Scientist: The target is a GYD domain-containing protein from Candidatus Pelagibacterales: MAKFFLMGNFTEKAFAGFLKDPGSDRSEVARKCSESVGAEMKSYTYLRGPYDFIVETHGTFEQMAAIKMATEGSGALKNIAICEETPMNEIANHATKVSSGYKAPGQ

The starting binder is an antibody Fv: VH: EVTLKESGPALVKPTQTLTLTCTFSGFDPSTDLLNAGWIRQPPGKALEWLANIYQLDFKYYNPSLKNRLTISKDTSKNQVVLTMTNMDPVDTATYYCARIKGNWFAVWGQGTMVTVSS VL: DIQMTQSPSSLSASVGDRVTITCLASEDISDYLAWYQQKPGKAPKLLIYAASTLQSGVPSRFSGSGSGTDYTLTISSLQPEDFATYYCQQSGDPSWTFGGGTKVEIK

A model of the two together, with the target as the first chain:
Amino acid sequence: MAKFFLMGNFTEKAFAGFLKDPGSDRSEVARKCSESVGAEMKSYTYLRGPYDFIVETHGTFEQMAAIKMATEGSGALKNIAICEETPMNEIANHATKVSSGYKAPGQ
Amino acid sequence: EVTLKESGPALVKPTQTLTLTCTFSGFDPSTDLLNAGWIRQPPGKALEWLANIYQLDFKYYNPSLKNRLTISKDTSKNQVVLTMTNMDPVDTATYYCARIKGNWFAVWGQGTMVTVSS
Amino acid sequence: DIQMTQSPSSLSASVGDRVTITCLASEDISDYLAWYQQKPGKAPKLLIYAASTLQSGVPSRFSGSGSGTDYTLTISSLQPEDFATYYCQQSGDPSWTFGGGTKVEIK
């Protein structure tokens, strides 16, 4: 299971839904959606800024893609970015070991 | 309370195909997901995972058995079906189905013993 | 796929003893580990999930710990009803695997 962060925006349809039911809990909907493909939602957070929410979900890229497609296709969400956790320090260690300084003889 | 029951043949001949059905009871399809797995246990041996199926038809198989296994579901009957081809005496085991919650087998069936012999 | 090495394969202990069972994963499984109890002639029963969270109705003498690749089930004070075989199971990958099991015998 890889760690993903899905962030995106609510559409006009979703905001209209909040106005009809201000007590709506979108985190439970997201949890069921994740579980329906075999992924696990770890947290759901509403945001102020360029994205309206961020969701930590563990699984495979194919599972994240299915969640994005299903939720955007429903018309409730848009602009979903699928971001995978990156092991930056491990990558940096590998990068320092990479030698690409091959030079022509006499260099 | 959700309960599971395995059904299928107790005896299968070598080379035959085994078909097992898992039936969910006490299951509310409006609120519960039909996420299930199959596990087997040869007599006196360890548990061996076979396959998982999720509500939206995502399927995963034990890599060593992948070409012999098919998992499917019938949500209208609250059933999950496992098919295993080319049975051999080494496949003699108790076969369990289990309900998946999160990433764990939360509820298990009682198991069904399948013997493969001539 | 991820291999699980469970040890010991069997042990004998007295009522009241502290019992420790270990599972080693072949790669980091990020707390995607469950522990099951199986009594003779019965189906397995979930004890602990997410490495350390007790399933509802499980006695508090059971605890799970560890991280990364190394995980431990502890029974703080062994009771006669704890005679069983214990299995770990990883779900850090969509291809799940069980450990080889630990048979606990009461002296």

How does it sit on the target?

Colleague: Every structure and binding effect here is a prediction, and nothing is measured. HC and LC mark the binder's heavy and light chains, each numbered sequentially.

HC Tyr54, Gln55 and Leu56, in CDR-H2, cover target Ser36, Val37 and Gly38, where a helix ends. HC Phe58 and Tyr60 reach a second helix around target Gln63, while CDR-H1 meets target Lys32 and Glu35. HC Asn103 hydrogen-bonds to target Glu40, and the LC contacts target Met1, Glu40, His58 and Thr60.

Scientist: What does HC G102T do?

Colleague: Predicted affinity rises. Glycine at this CDR-H3 position only grazes target Glu35, whereas threonine hydrogen-bonds to it and rests against target Glu40. A small hydroxyl-bearing side chain probably suits this acidic patch. The mutant becomes the parent sequence, the running best against which edits are compared.

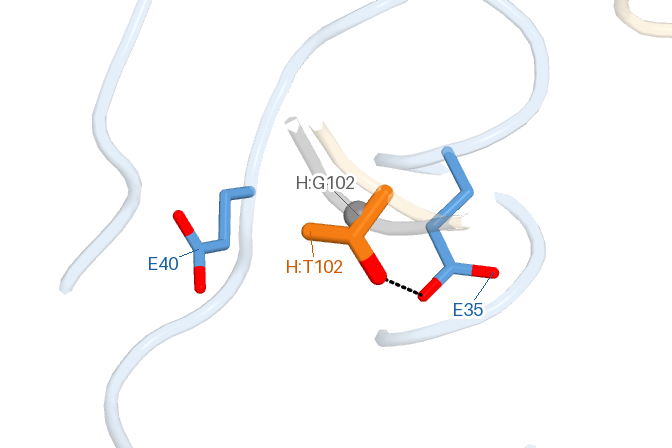
HC G102T, with the old residue in gray, the new in orange, and target Glu35 and Glu40 in blue. These views use one predicted model apiece and draw its polar contacts as dashes; the discussion ignores those that don't recur across predictions.

Scientist: And LC G92P, in CDR-L3?

Colleague: It comes out far behind in the prediction. Glycine makes a backbone-to-backbone hydrogen bond with target Met1, which proline hardly reaches, and LC Pro94 also loses its contact with target Thr60. Proline has no amide hydrogen and restricts the backbone, so it may disrupt both the bond and the loop's shape.

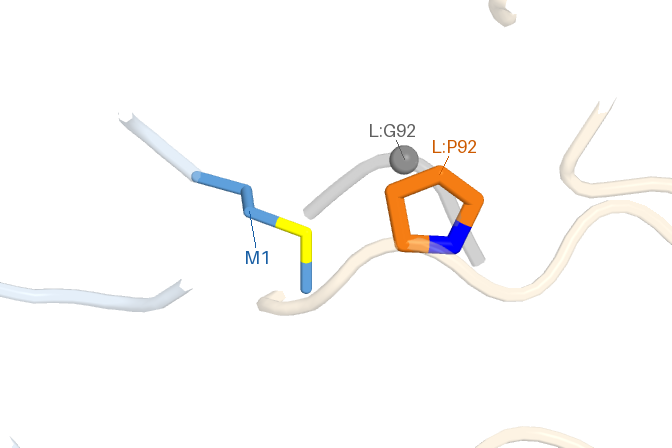
LC G92P beside target Met1.

Scientist: What about HC L33R together with HC Y54H?

Colleague: That mutant is expected to be a much weaker binder. In the parent sequence, HC Leu33 lies against target Glu35, and HC Tyr54 against target Val37 and Gly38. The mutant cannot be placed reliably, so its contacts are unknown. More polar side chains may spoil the packing, but neither edit can be blamed alone.

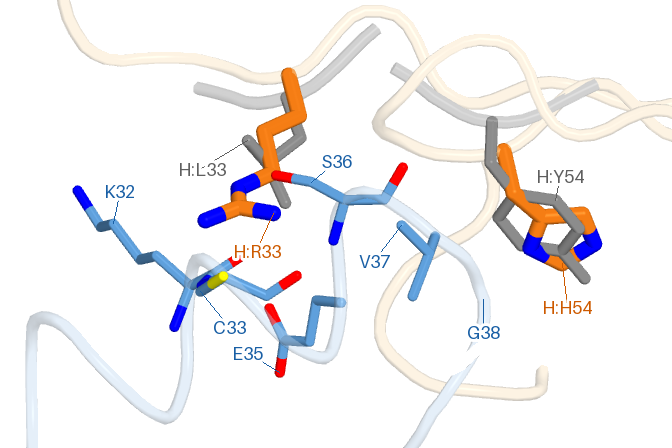
HC L33R and Y54H laid onto the parent sequence's pose, near target Glu35, Val37 and Gly38.

Scientist: How does HC N103Y fare?

Colleague: The modelled interaction gets weaker. Asparagine in CDR-H3 hydrogen-bonds to target Glu40. Tyrosine instead lies against target Met1, Ala39 and Glu40 and bonds to the backbone of Glu40 and His58. Those added contacts don't explain the loss, though fitting in the bulky ring may carry a cost.

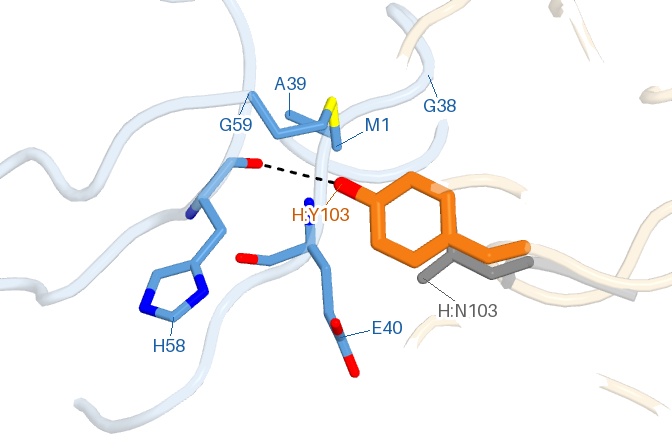
HC N103Y among target Met1, Ala39, Glu40 and His58.

Scientist: What happens with HC Y54K?

Colleague: Predicted affinity falls sharply. The ring that covers target Val37 and Gly38 is gone, and no dependable binding arrangement emerges. Valine and glycine offer no charged partner, so a flexible lysine is probably a poor substitute for a flat aromatic surface.

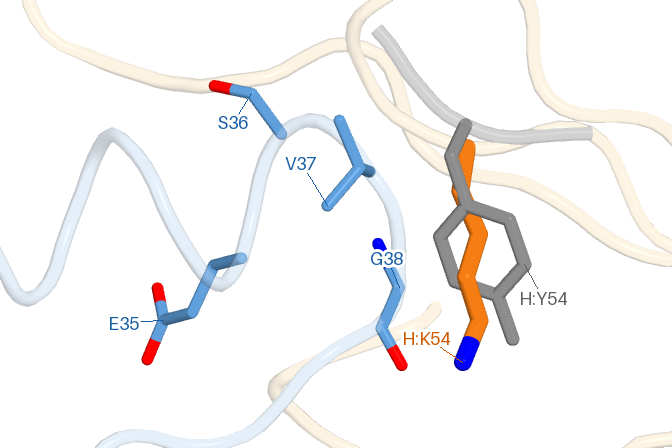
HC Y54K superimposed on the parent sequence's pose, with target Glu35 through Gly38.

Scientist: And HC L56M, in the same loop?

Colleague: It is expected to help, and it joins the parent sequence. Like leucine, methionine bonds backbone to backbone with target Ser36 and nestles against Ser36 and Val37. Nearby, HC Leu33 gains contact with target Ser36. The unbranched side chain may let the loops settle more closely around the helix end.

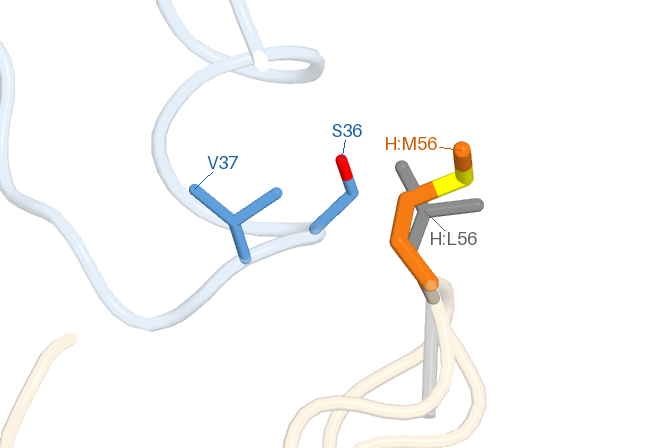
HC L56M with target Ser36 and Val37.

Scientist: What does LC S30D do?

Colleague: Predicted affinity is about the same, so serine stays. It has no lasting target contact from its place in CDR-L1, and aspartate only brushes target His58. The position seems too peripheral for this charge to matter.

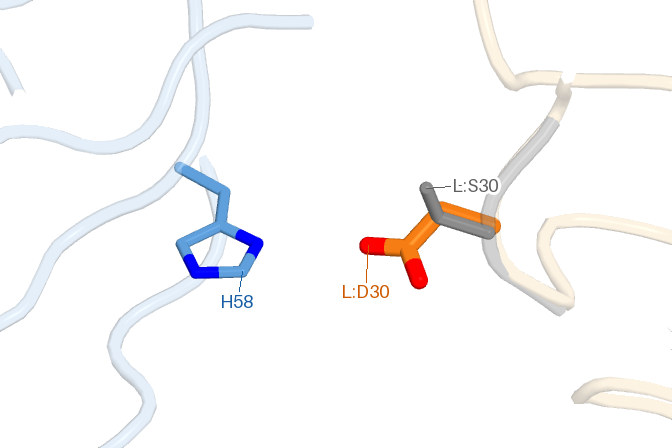
LC S30D near target His58.

Scientist: How about pairing HC S30M with HC L33K?

Colleague: The modelled interaction gets much weaker. In the parent sequence's CDR-H1, Ser30 skims target Lys32, while Leu33 sits against target Glu35 and Ser36. The mutant's placement is too uncertain to give contacts. Both mutants with a positive charge at HC 33 fare badly despite the nearby glutamate, suggesting that leucine's packing matters, but each carries a second edit.

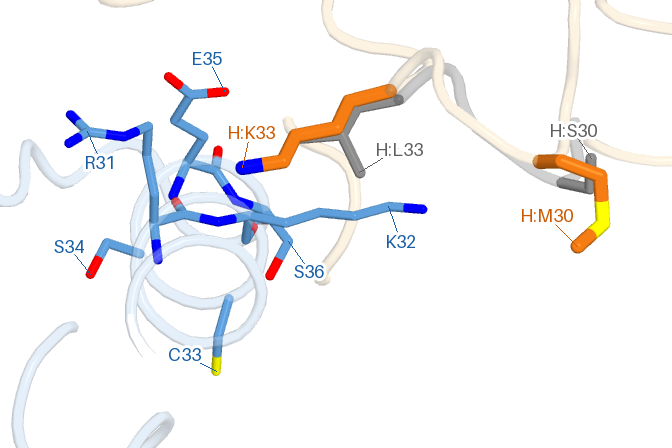
HC S30M and L33K laid onto the parent sequence's pose, alongside target Arg31 through Ser36.

Scientist: And HC Y54Q with HC M56A?

Colleague: Together they are expected to hurt greatly. Tyrosine and methionine cover target Ser36 through Gly38, and with glutamine and alanine there is no trustworthy model of the complex. Lost nonpolar surface is a plausible cause, although each edit's share is unknown.

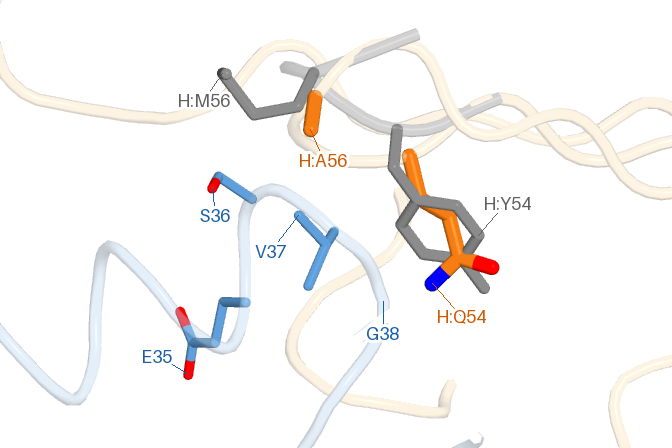
HC Y54Q and M56A overlaid on the parent sequence's pose, with target Glu35 through Gly38.

Scientist: What comes of HC N103L plus LC S95L?

Colleague: This mutant comes out ahead in the prediction, and both edits are carried forward. HC Leu103 trades asparagine's hydrogen bond to target Glu40 for packing against target Met1 and Glu40, while LC Tyr32 loses its contact with that methionine. LC 95 makes no stable target contact as either serine or leucine. Nonpolar contact at HC 103 could explain the gain, but an indirect effect of the LC edit cannot be excluded.

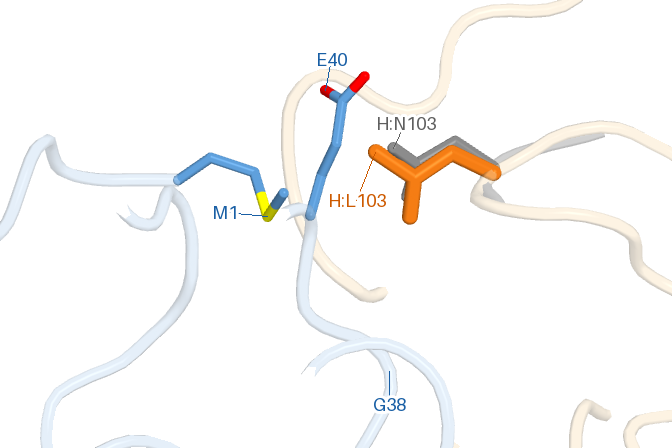
HC N103L with target Met1, Gly38 and Glu40.

Scientist: What about HC F58Y?

Colleague: Predicted affinity falls a long way. Phenylalanine in CDR-H2 bridges two target helices, touching Val37 on one and Glu62, Gln63 and Ala66 on the other. Tyrosine keeps only Val37 and Ala66. Its hydroxyl may lack room or a bonding partner, shifting the ring.

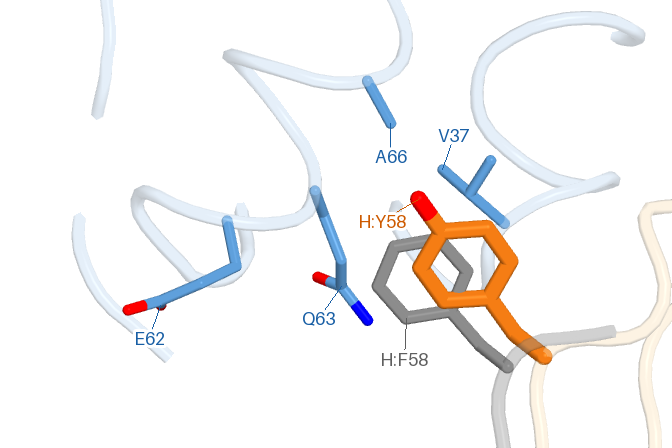
HC F58Y among target Val37, Glu62, Gln63 and Ala66.

Scientist: How do HC L34M and HC Y54F do together?

Colleague: They come out roughly level in the prediction, and neither is kept. HC 34 has no consistent target contact before or after. Phenylalanine covers target Val37 and Gly38 as tyrosine does, and LC Tyr32 gains packing with target Met1 and Glu40. This suggests that the ring at HC 54 matters more than its hydroxyl, though the paired edit leaves some doubt.

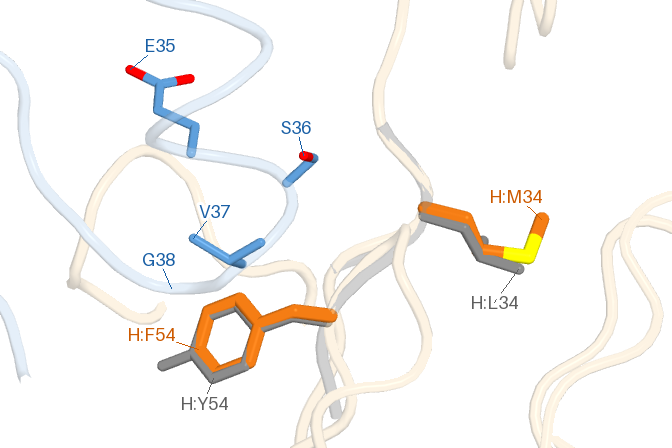
HC L34M and Y54F with target Glu35 through Gly38.

Scientist: And HC M56I?

Colleague: It is expected to be a weaker binder. Isoleucine retains methionine's backbone bond to target Ser36 and its packing with Ser36 and Val37, so the contacts don't account for the difference. Since leucine also trails methionine, branching may fit less well here.

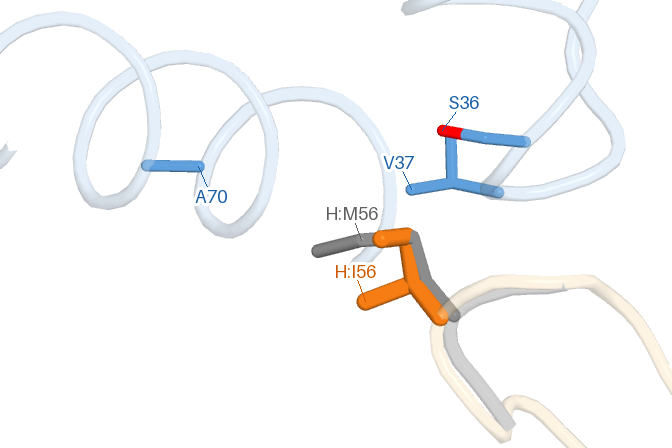
HC M56I near target Ser36, Val37 and Ala70.

Scientist: What does HC Q55E change?

Colleague: The modelled interaction holds about steady, and glutamine stays. Both residues lean on target Ser36 and bond to it backbone to backbone. That bond needs no particular side chain, which may be why the charge is tolerated.

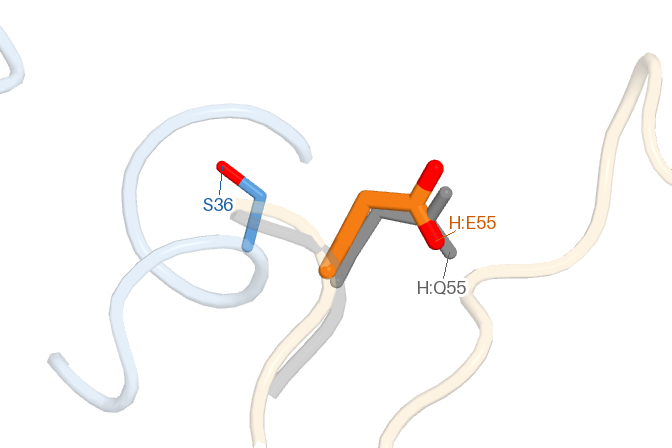
HC Q55E beside target Ser36.

Scientist: How does HC F58T fare?

Colleague: It is expected to hurt. Threonine keeps target Val37 but loses Glu62, Gln63 and Ala66, while LC Tyr32 regains target Met1. It is probably too short to span the helices. The predicted loss is smaller than with tyrosine, so underfilling this site may cost less than extending the ring with a hydroxyl.

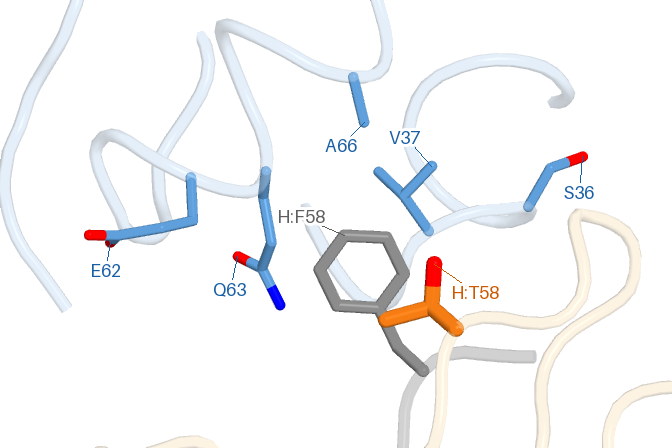
HC F58T with target Val37, Glu62, Gln63 and Ala66.

Scientist: Which design is best overall?

Colleague: The one carrying HC L56M, G102T and N103L with LC S95L: VH: EVTLKESGPALVKPTQTLTLTCTFSGFDPSTDLLNAGWIRQPPGKALEWLANIYQMDFKYYNPSLKNRLTISKDTSKNQVVLTMTNMDPVDTATYYCARIKTLWFAVWGQGTMVTVSS VL: DIQMTQSPSSLSASVGDRVTITCLASEDISDYLAWYQQKPGKAPKLLIYAASTLQSGVPSRFSGSGSGTDYTLTISSLQPEDFATYYCQQSGDPLWTFGGGTKVEIK

It comes out far ahead of the start in the prediction, with moderate confidence in its modelled interface.

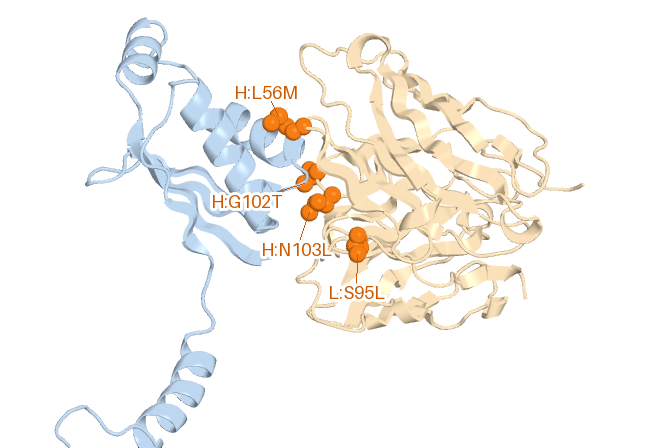
The whole final complex, with the target in pale blue, the binder in pale orange, and side chains that differ from the start as orange spheres.

Scientist: So what does this target want from a binder?

Colleague: The predictions favor nonpolar cover around target Ser36, Val37 and Gly38: tyrosine or phenylalanine at HC 54, methionine at HC 56, and phenylalanine at HC 58 reaching the second helix. They favor threonine at HC 102 to hydrogen-bond with target Glu35, and glycine at LC 92 for the backbone bond to target Met1. Leucines at HC 33 and 103 also look suitable, though that evidence comes from paired edits.

LC 30 and HC 55 tolerate an acidic side chain without predicted gain. The predictions argue against proline at LC 92, lysine at HC 54, isoleucine at HC 56, tyrosine or threonine at HC 58, tyrosine at HC 103 and, less certainly, a positive charge at HC 33.